# Shaping a minibinder for a ferredoxin-like protein

How does a helical binder grip a surface that mixes greasy side chains with charges and exposed loop backbone? It must cover the nonpolar parts without leaving buried polar groups short of partners. That is the problem posed by this site on the ferredoxin-like protein of Rhizobium leguminosarum.

Target sequence: MKATTIERIEDKLYQNRYLVDTRRPHITVRPHRSPSPSLLALTQICPAKCYEVNEIGQVAIVSDGCLECGTCRVLAEASGDIKWNYPRGGFGVLFKFG

Starting binder, 80 residues: PSPEYLRRYRAQAEGNLESLRNMRRLGYSLETARRLVSLQITRIALRYGVSERETLRYMLRKSRKDPELHRFFKEVFGLQ

In silico complex, binder last:
């Protein structure tokens, strides 16, 4: 019997967000002593609430629920506060319409 | 789709609304807000197999509970 409590599509979706592979994360938060306004904005604008201010006052990724929508990239990549690291081959969240 | 799947979809769509509420509070332009929310809607629609139009309609309906958000939402998408 295969364990399906985690493998159901709904549970897998939820658990996959929790189990996002930290070995090759698609988003890296720039090391910082105190967060920039752009980085702080991510804690409020990310629709999946993937960013929080941690106990030492730094912004960290705390959820694997990322939609790969690119909201944070628009807000914080040009400043260097985050970096998007795509899987090999460039698939994933590409901003293509049409 | 199961009731739990729909619940997760709705929770994400409401997260989009919360994002939009905060964009308004933080003073984002209509153009920037539209760009960001449109990206968010596209990804939810793809993730859950629901149309972008249905997602927009759901968000608009739920935004009615907050008149300032509802007005901003309509401005962002040019609805009246």
């Amino acid at each position: 019997m295969k364990a399906t409590t985690i493998e159901r599509i709904e549970d897998k979706l939820y658990q996959n967000r929790y189990l996002v592979d930290t070995r090759r994360p698609h988003i890296t938060v720039r090391p910082h002593r105190s967060p920039s306004p752009s980085l702080l904005a991510l804690t409020q604008i990310c629709p999946a609430k993937c960013y929080e201010v941690n106990e030492i006052g730094q912004v960290a990724i705390v959820s694997d629920g990322c939609l790969e929508c690119g909201t944070c990239r628009v807000l914080a990549e040009a400043s260097g506060d985050i970096k998007w690291n795509y899987p090999r081959g460039g698939f994933g969240v590409l901003f293509k319409f049409g | 789709p199961s009731p739990e799947y729909l619940r997760r979809y709705r929770a994400q769509a409401e997260g989009n609304l919360e994002s939009l509420r905060n964009m308004r509070r933080l003073g984002y332009s209509l153009e920037t807000a539209r760009r960001l929310v449109s990206l968010q809607i596209t990804r939810i629609a793809l993730r859950y197999g629901v149309s972008e139009r249905e997602t927009l309609r759901y968000m608009l309906r739920k935004s009615r509970k907050d008149p300032e958000l509802h007005r901003f939402f309509k401005e962002v998408f040019g609805l009246q």

All structures and binding effects here are computed, not measured. Mutations always belong to the binder, and each mutant is built on the running best, initially the starting design, and compared with it.

## Helices 1 and 2 and their surroundings

Is there any binding benefit from L39W?

Prediction: None; it is a large liability. On helix 2, L39 only grazes target C69 and V74. Tryptophan presses against target I6, E10, C69, G70 and V74 and hydrogen-bonds to E10, but the binder shifts, bringing its E31 near the like-charged target E7. The ring may be too bulky for the original fit.

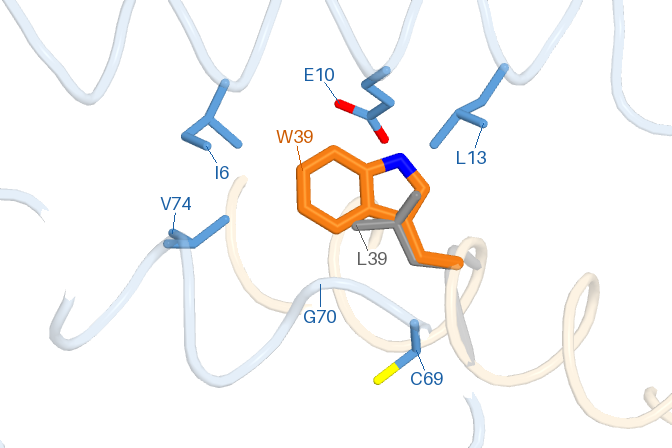
L39W near target I6, E10, C69 and V74, with the old side chain gray, the new one orange and target residues blue. Each close-up shows one of several predicted models, with close polar atoms joined by dashes; the text goes by what most predictions agree on, which may be fewer bonds.

True or false: G15I/Y28F/L60Y is predicted to bind less tightly than the running best.

Prediction: False; binding is roughly equal. Binder I15 rests on target P47 and K49, F28 keeps the tyrosine's contacts with target I45 and L75, and position 60 has no lasting contact either way. Binder S19 and L26 lose some packing, so gains and losses may cancel.

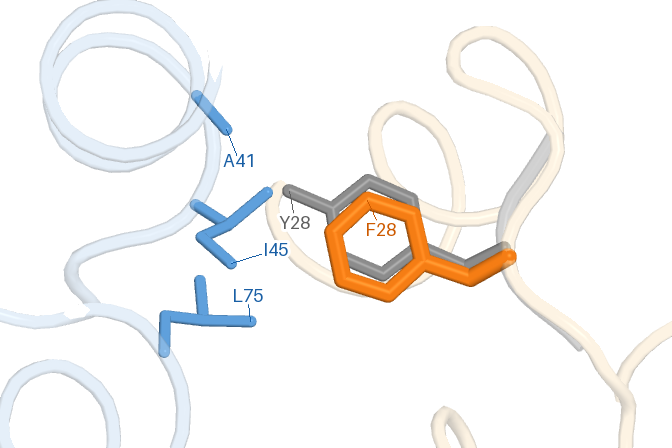
Y28F beside target A41, I45 and L75.

Imagine a binder that differs from the running best only by R43K. How would its modelled affinity compare?

Prediction: Roughly unchanged. Lysine keeps this helix 2 position's salt bridge to target E68 and its packing on L67, E68 and C69. It gives up a hydrogen bond to the target's L67 backbone and reaches V20, apparently a fair exchange.

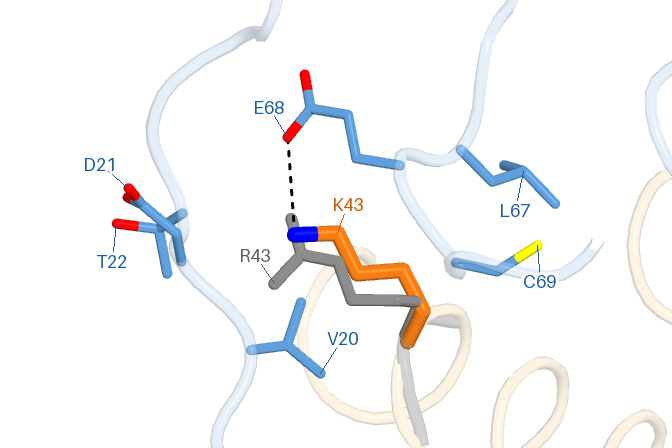
R43K among target V20, L67, E68 and C69.

For binding, is Y5E/G15A/I44K an upgrade or a downgrade?

Prediction: A downgrade. Binder A15 merely brushes target P47 and K49, K44 loses isoleucine's light touch on target L67, and position 5 stays out of steady contact. A charge may suit the neighborhood of that leucine poorly, but no single mutation can be blamed.

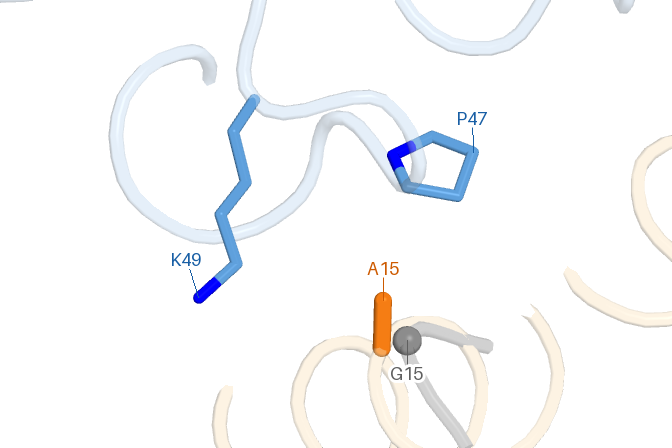
G15A beside target P47 and K49.

Is L26M expected to increase affinity?

Prediction: No; little change is expected. This helix 1 side chain keeps target I45 and trades Q44 for A41. One medium-sized nonpolar residue seems to serve about as well as the other.

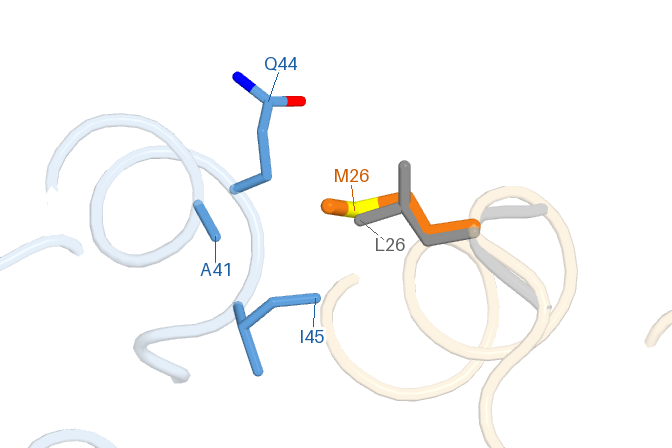
L26M near target A41, Q44 and I45.

Is R43Y likely to harm binding?

Prediction: No, it is likely neutral, and the starting design remains the running best. Tyrosine loses the salt bridge but still lies against target E68 and C69, and it hydrogen-bonds to the backbone of target L19 instead of L67. A positive charge appears dispensable here.

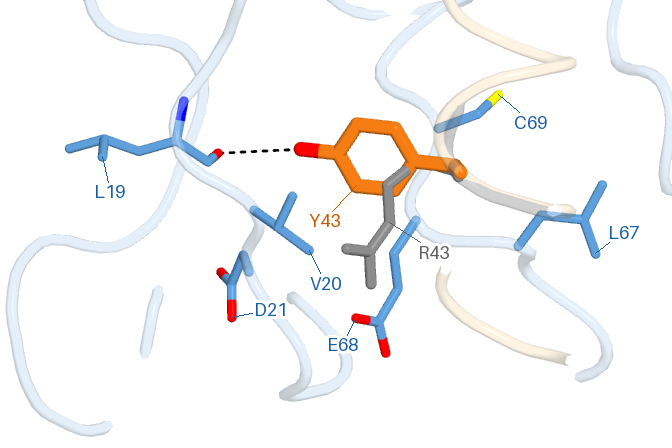
R43Y among target L19, L67, E68 and C69.

Does T32L/Q40W/R47K bring any binding benefit?

Prediction: Yes, a slight one, and this mutant becomes the running best. On helix 2, W40 preserves glutamine's packing on target P47 and C69 and its hydrogen bond to T71. Binder L32 skims target V74 and L75, while K47 skims target G65 and L67. Tryptophan offers more nonpolar surface while still donating a hydrogen bond, which may help, though its share cannot be separated.

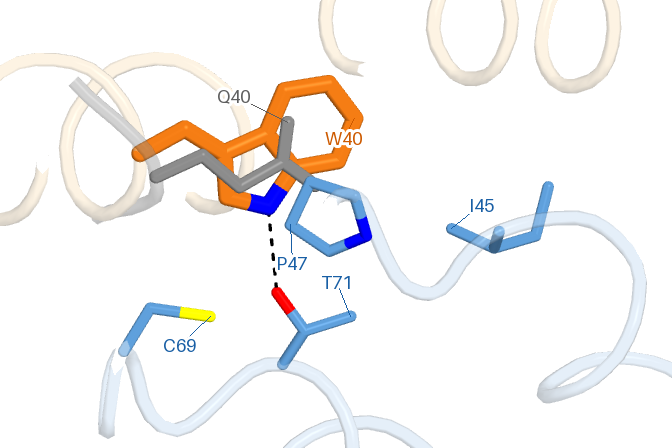
Q40W beside target I45, P47, C69 and T71.

True or false: Q12L is predicted to bind less tightly than the running best.

Prediction: True, it binds less tightly. On helix 1, Q12 hydrogen-bonds to the backbone of target P47 and leans on L67. Leucine cannot make that bond and touches target A48 instead, suggesting that glutamine's reach and polar tip matter.

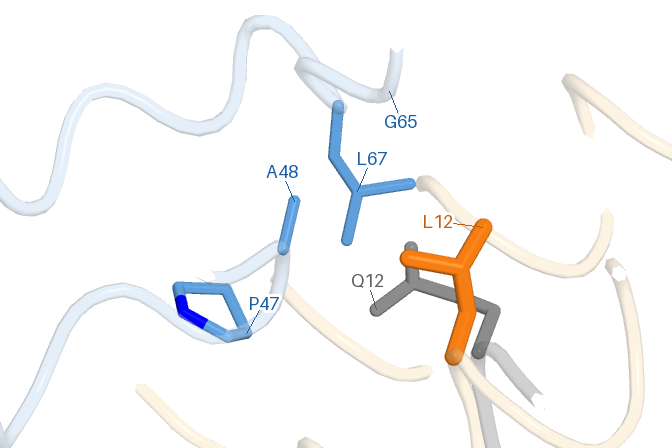
Q12L near target P47, A48 and L67.

Suppose the only changes are Q12Y/R43I/F77D. How would modelled affinity compare?

Prediction: Lower than the running best's. Binder Y12 contacts target A48 and L67, with its backbone partner now G65 rather than P47. Binder I43 keeps target L67 and C69 but loses the backbone hydrogen bond and all contact with E68. Position 77 has no steady contact in either form. The change at 12 or 43 could plausibly account for the loss.

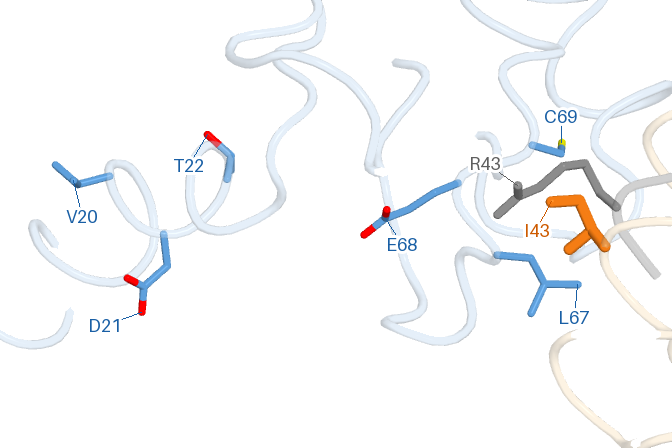
R43I beside target L67, E68 and C69.

Is G15I alone an upgrade or a downgrade for binding?

Prediction: A slight upgrade, and it is carried forward. Glycine on helix 1 hardly reaches target P47, whereas isoleucine lies against target K49, probably using the lysine's hydrocarbon stem. Binder N16 also gains a hydrogen bond to the target's P47 backbone. The earlier neutral mutant containing G15I had other mutations and a different background, which may have masked a small benefit.

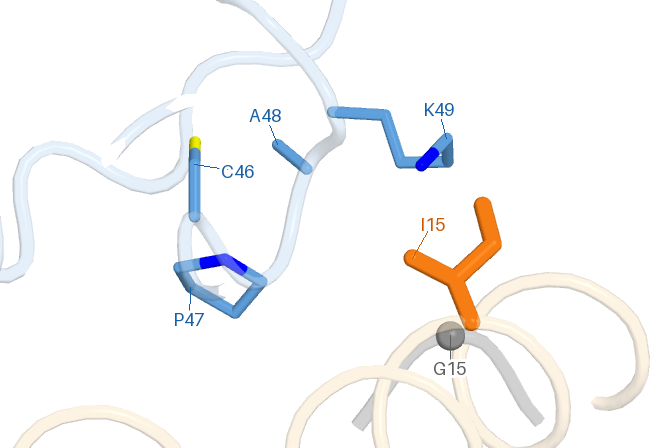
G15I near target P47, A48 and K49.

## Facing the target's N-terminal region

Is V50S expected to raise affinity?

Prediction: No; a decrease is expected. V50, in a binder loop, lightly touches target K12 and L13, and serine holds no contact. Such faint contacts explain little, though the binder also shifts, separating its Y28 from target I45 and its R35 from target V74.

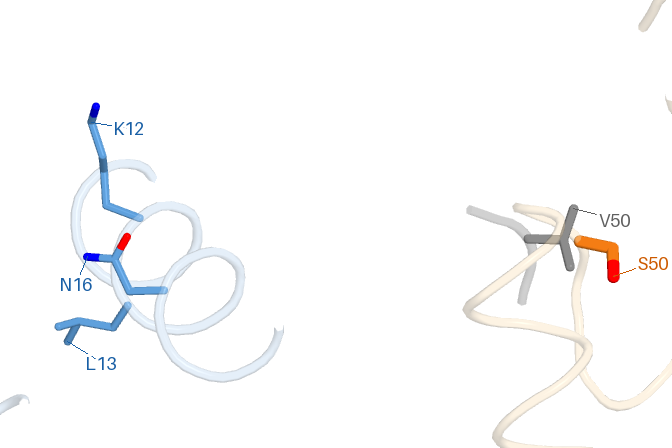
V50S with target K12, L13 and N16.

Is Y9W likely to be harmful to binding?

Prediction: Yes, likely harmful. Y9 on helix 1 sits against target I9 and L13, but tryptophan finds no stable contact as the binder moves. The larger ring probably cannot occupy the same niche.

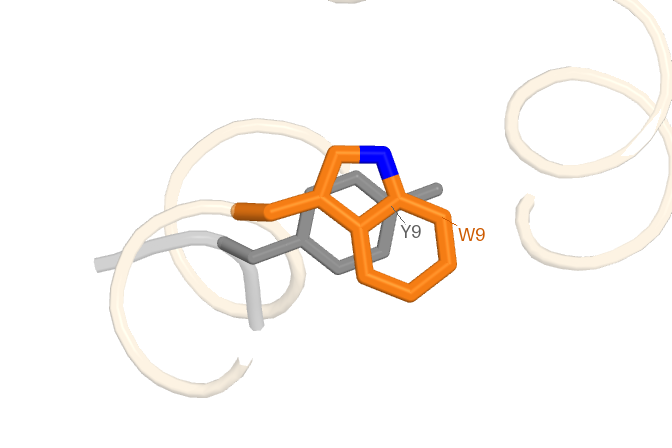
Y9W, with no target residue close enough to be drawn.

## The helical face opposite the target's loops

Is there any binding benefit from N16A?

Prediction: Yes, a benefit, making this the running best. Alanine gives up the hydrogen bond from helix 1 to the target's P47 backbone and only grazes that proline. Meanwhile binder L26 and W40 both gain packing on target I45. A smaller, helix-friendly residue may let its neighbors settle better, outweighing the lost bond.

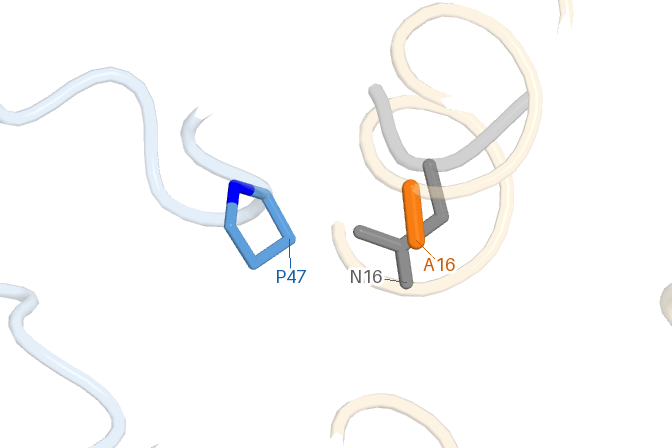
N16A beside target P47.

True or false: L39F/R53I/R64Y is predicted to bind less tightly than the running best.

Prediction: True. Binder F39 leaves target C69 for V93 and F97, I53 loses arginine's contact with target I6, and position 64 remains unengaged. Binder R43 also stops packing on target L67 and E68. This echoes L39W, although the aromatic ring is not tested alone here.

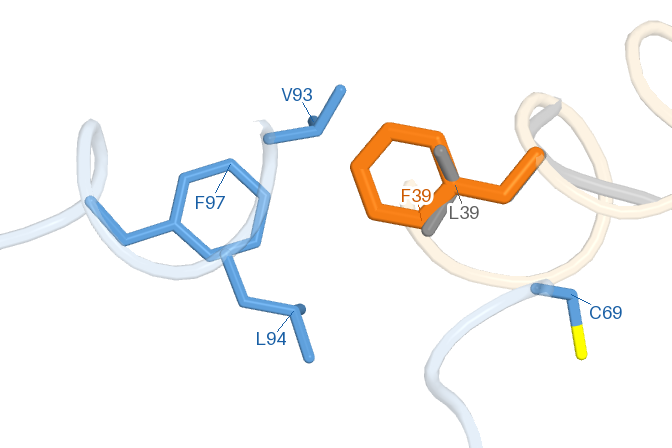
L39F near target C69, V93 and F97.

Imagine L26M on the present running best. How would modelled affinity compare?

Prediction: Comparable, so leucine stays. Methionine adds target A41 and Q44 to the existing I45 contact, but binder I15 slips off target P47 and binder Y28 off target I45. Local gains seem to be offset elsewhere.

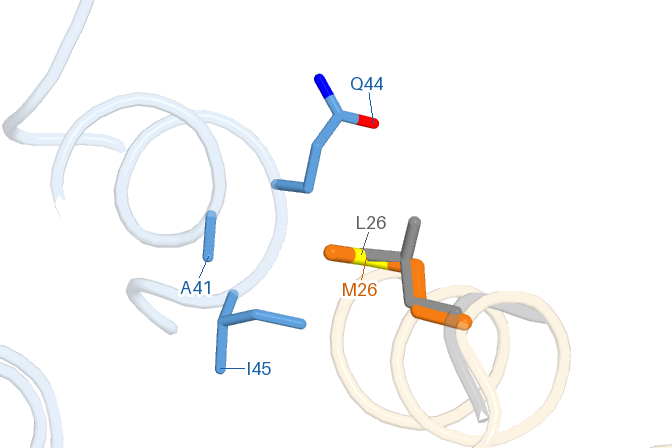
L26M beside target A41, Q44 and I45.

For binding, is R24L/W40M/I44M an upgrade or a downgrade?

Prediction: A downgrade. Binder M40 touches target P47 and T71 but lacks tryptophan's hydrogen bond to T71 and its packing on I45 and C69. Binder M44 retains target L67, and position 24 makes no steady contact before or after. Losing W40 is the likeliest cause, though it is not isolated.

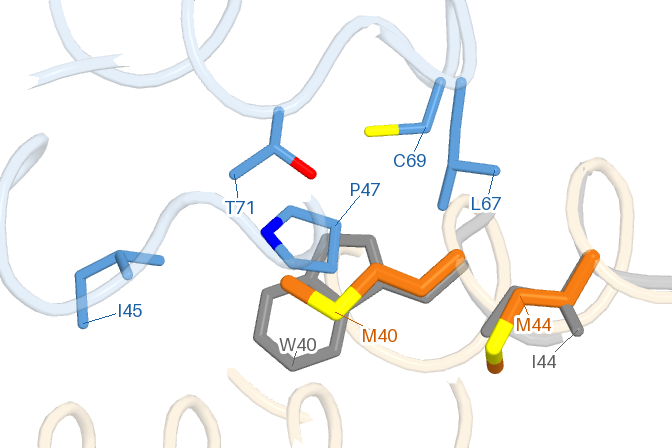
W40M and I44M among target I45, P47, L67, C69 and T71.

## Helix 4

Is K74L expected to increase affinity?

Prediction: No; essentially no change is expected, and lysine stays. It has no lasting target contact, and leucine only brushes target T5 and I9, probably too lightly to matter.

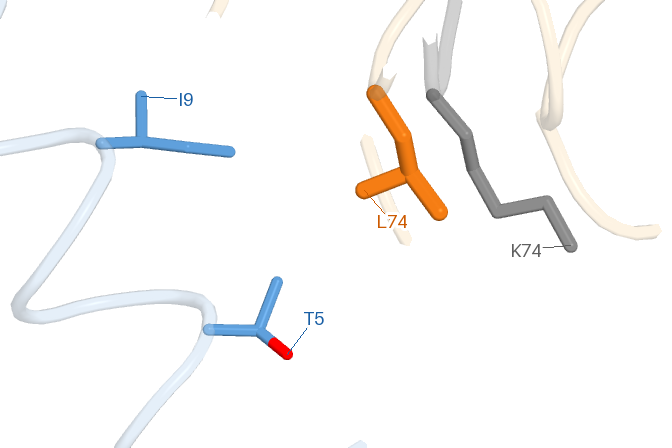
K74L near target T5 and I9.

## The whole interface

The overall best design carries G15I/N16A/T32L/Q40W/R47K. It is predicted to bind far better than the start, and its interface is modelled with confidence.

Final sequence: PSPEYLRRYRAQAEIALESLRNMRRLGYSLELARRLVSLWITRIALKYGVSERETLRYMLRKSRKDPELHRFFKEVFGLQ

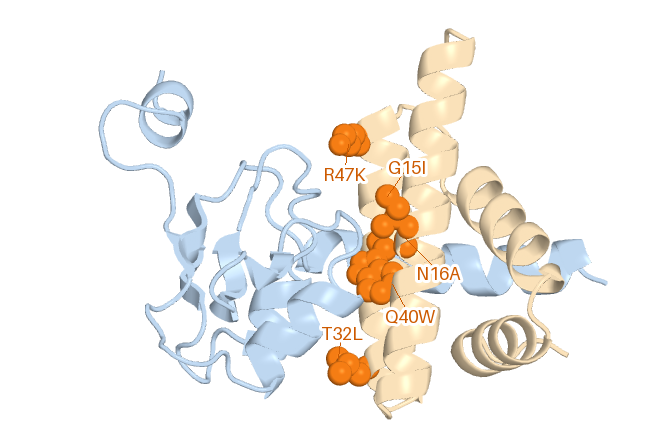
The final complex, with the target pale blue, the binder pale orange and side chains that differ from the start as orange spheres.

What does this target want? The predictions favor nonpolar cover over target I45, P47 and C69, supported by well-placed hydrogen bonds. Binder W40 supplies both, touching all three and bonding to target T71. On helix 1, the favored residues are glutamine at 12 to reach the target backbone, isoleucine at 15 against target P47 and K49, and a small alanine at 16. Binder S19, N22 and R25 add hydrogen bonds, and M23 and L36 add packing, though no mutant tests them.

Two binder positions allow some choice. Position 26 accepts leucine or methionine, and position 43 accepts arginine, lysine or tyrosine, all long enough to lie along target E68 and C69.

The predictions argue against tryptophan at binder positions 9 and 39, leucine at 12 and serine at 50. More tentatively, since they come with other mutations, they disfavor phenylalanine at 39, methionine at 40 and isoleucine at 43. Added bulk appears to pay only where the neighboring contacts survive it.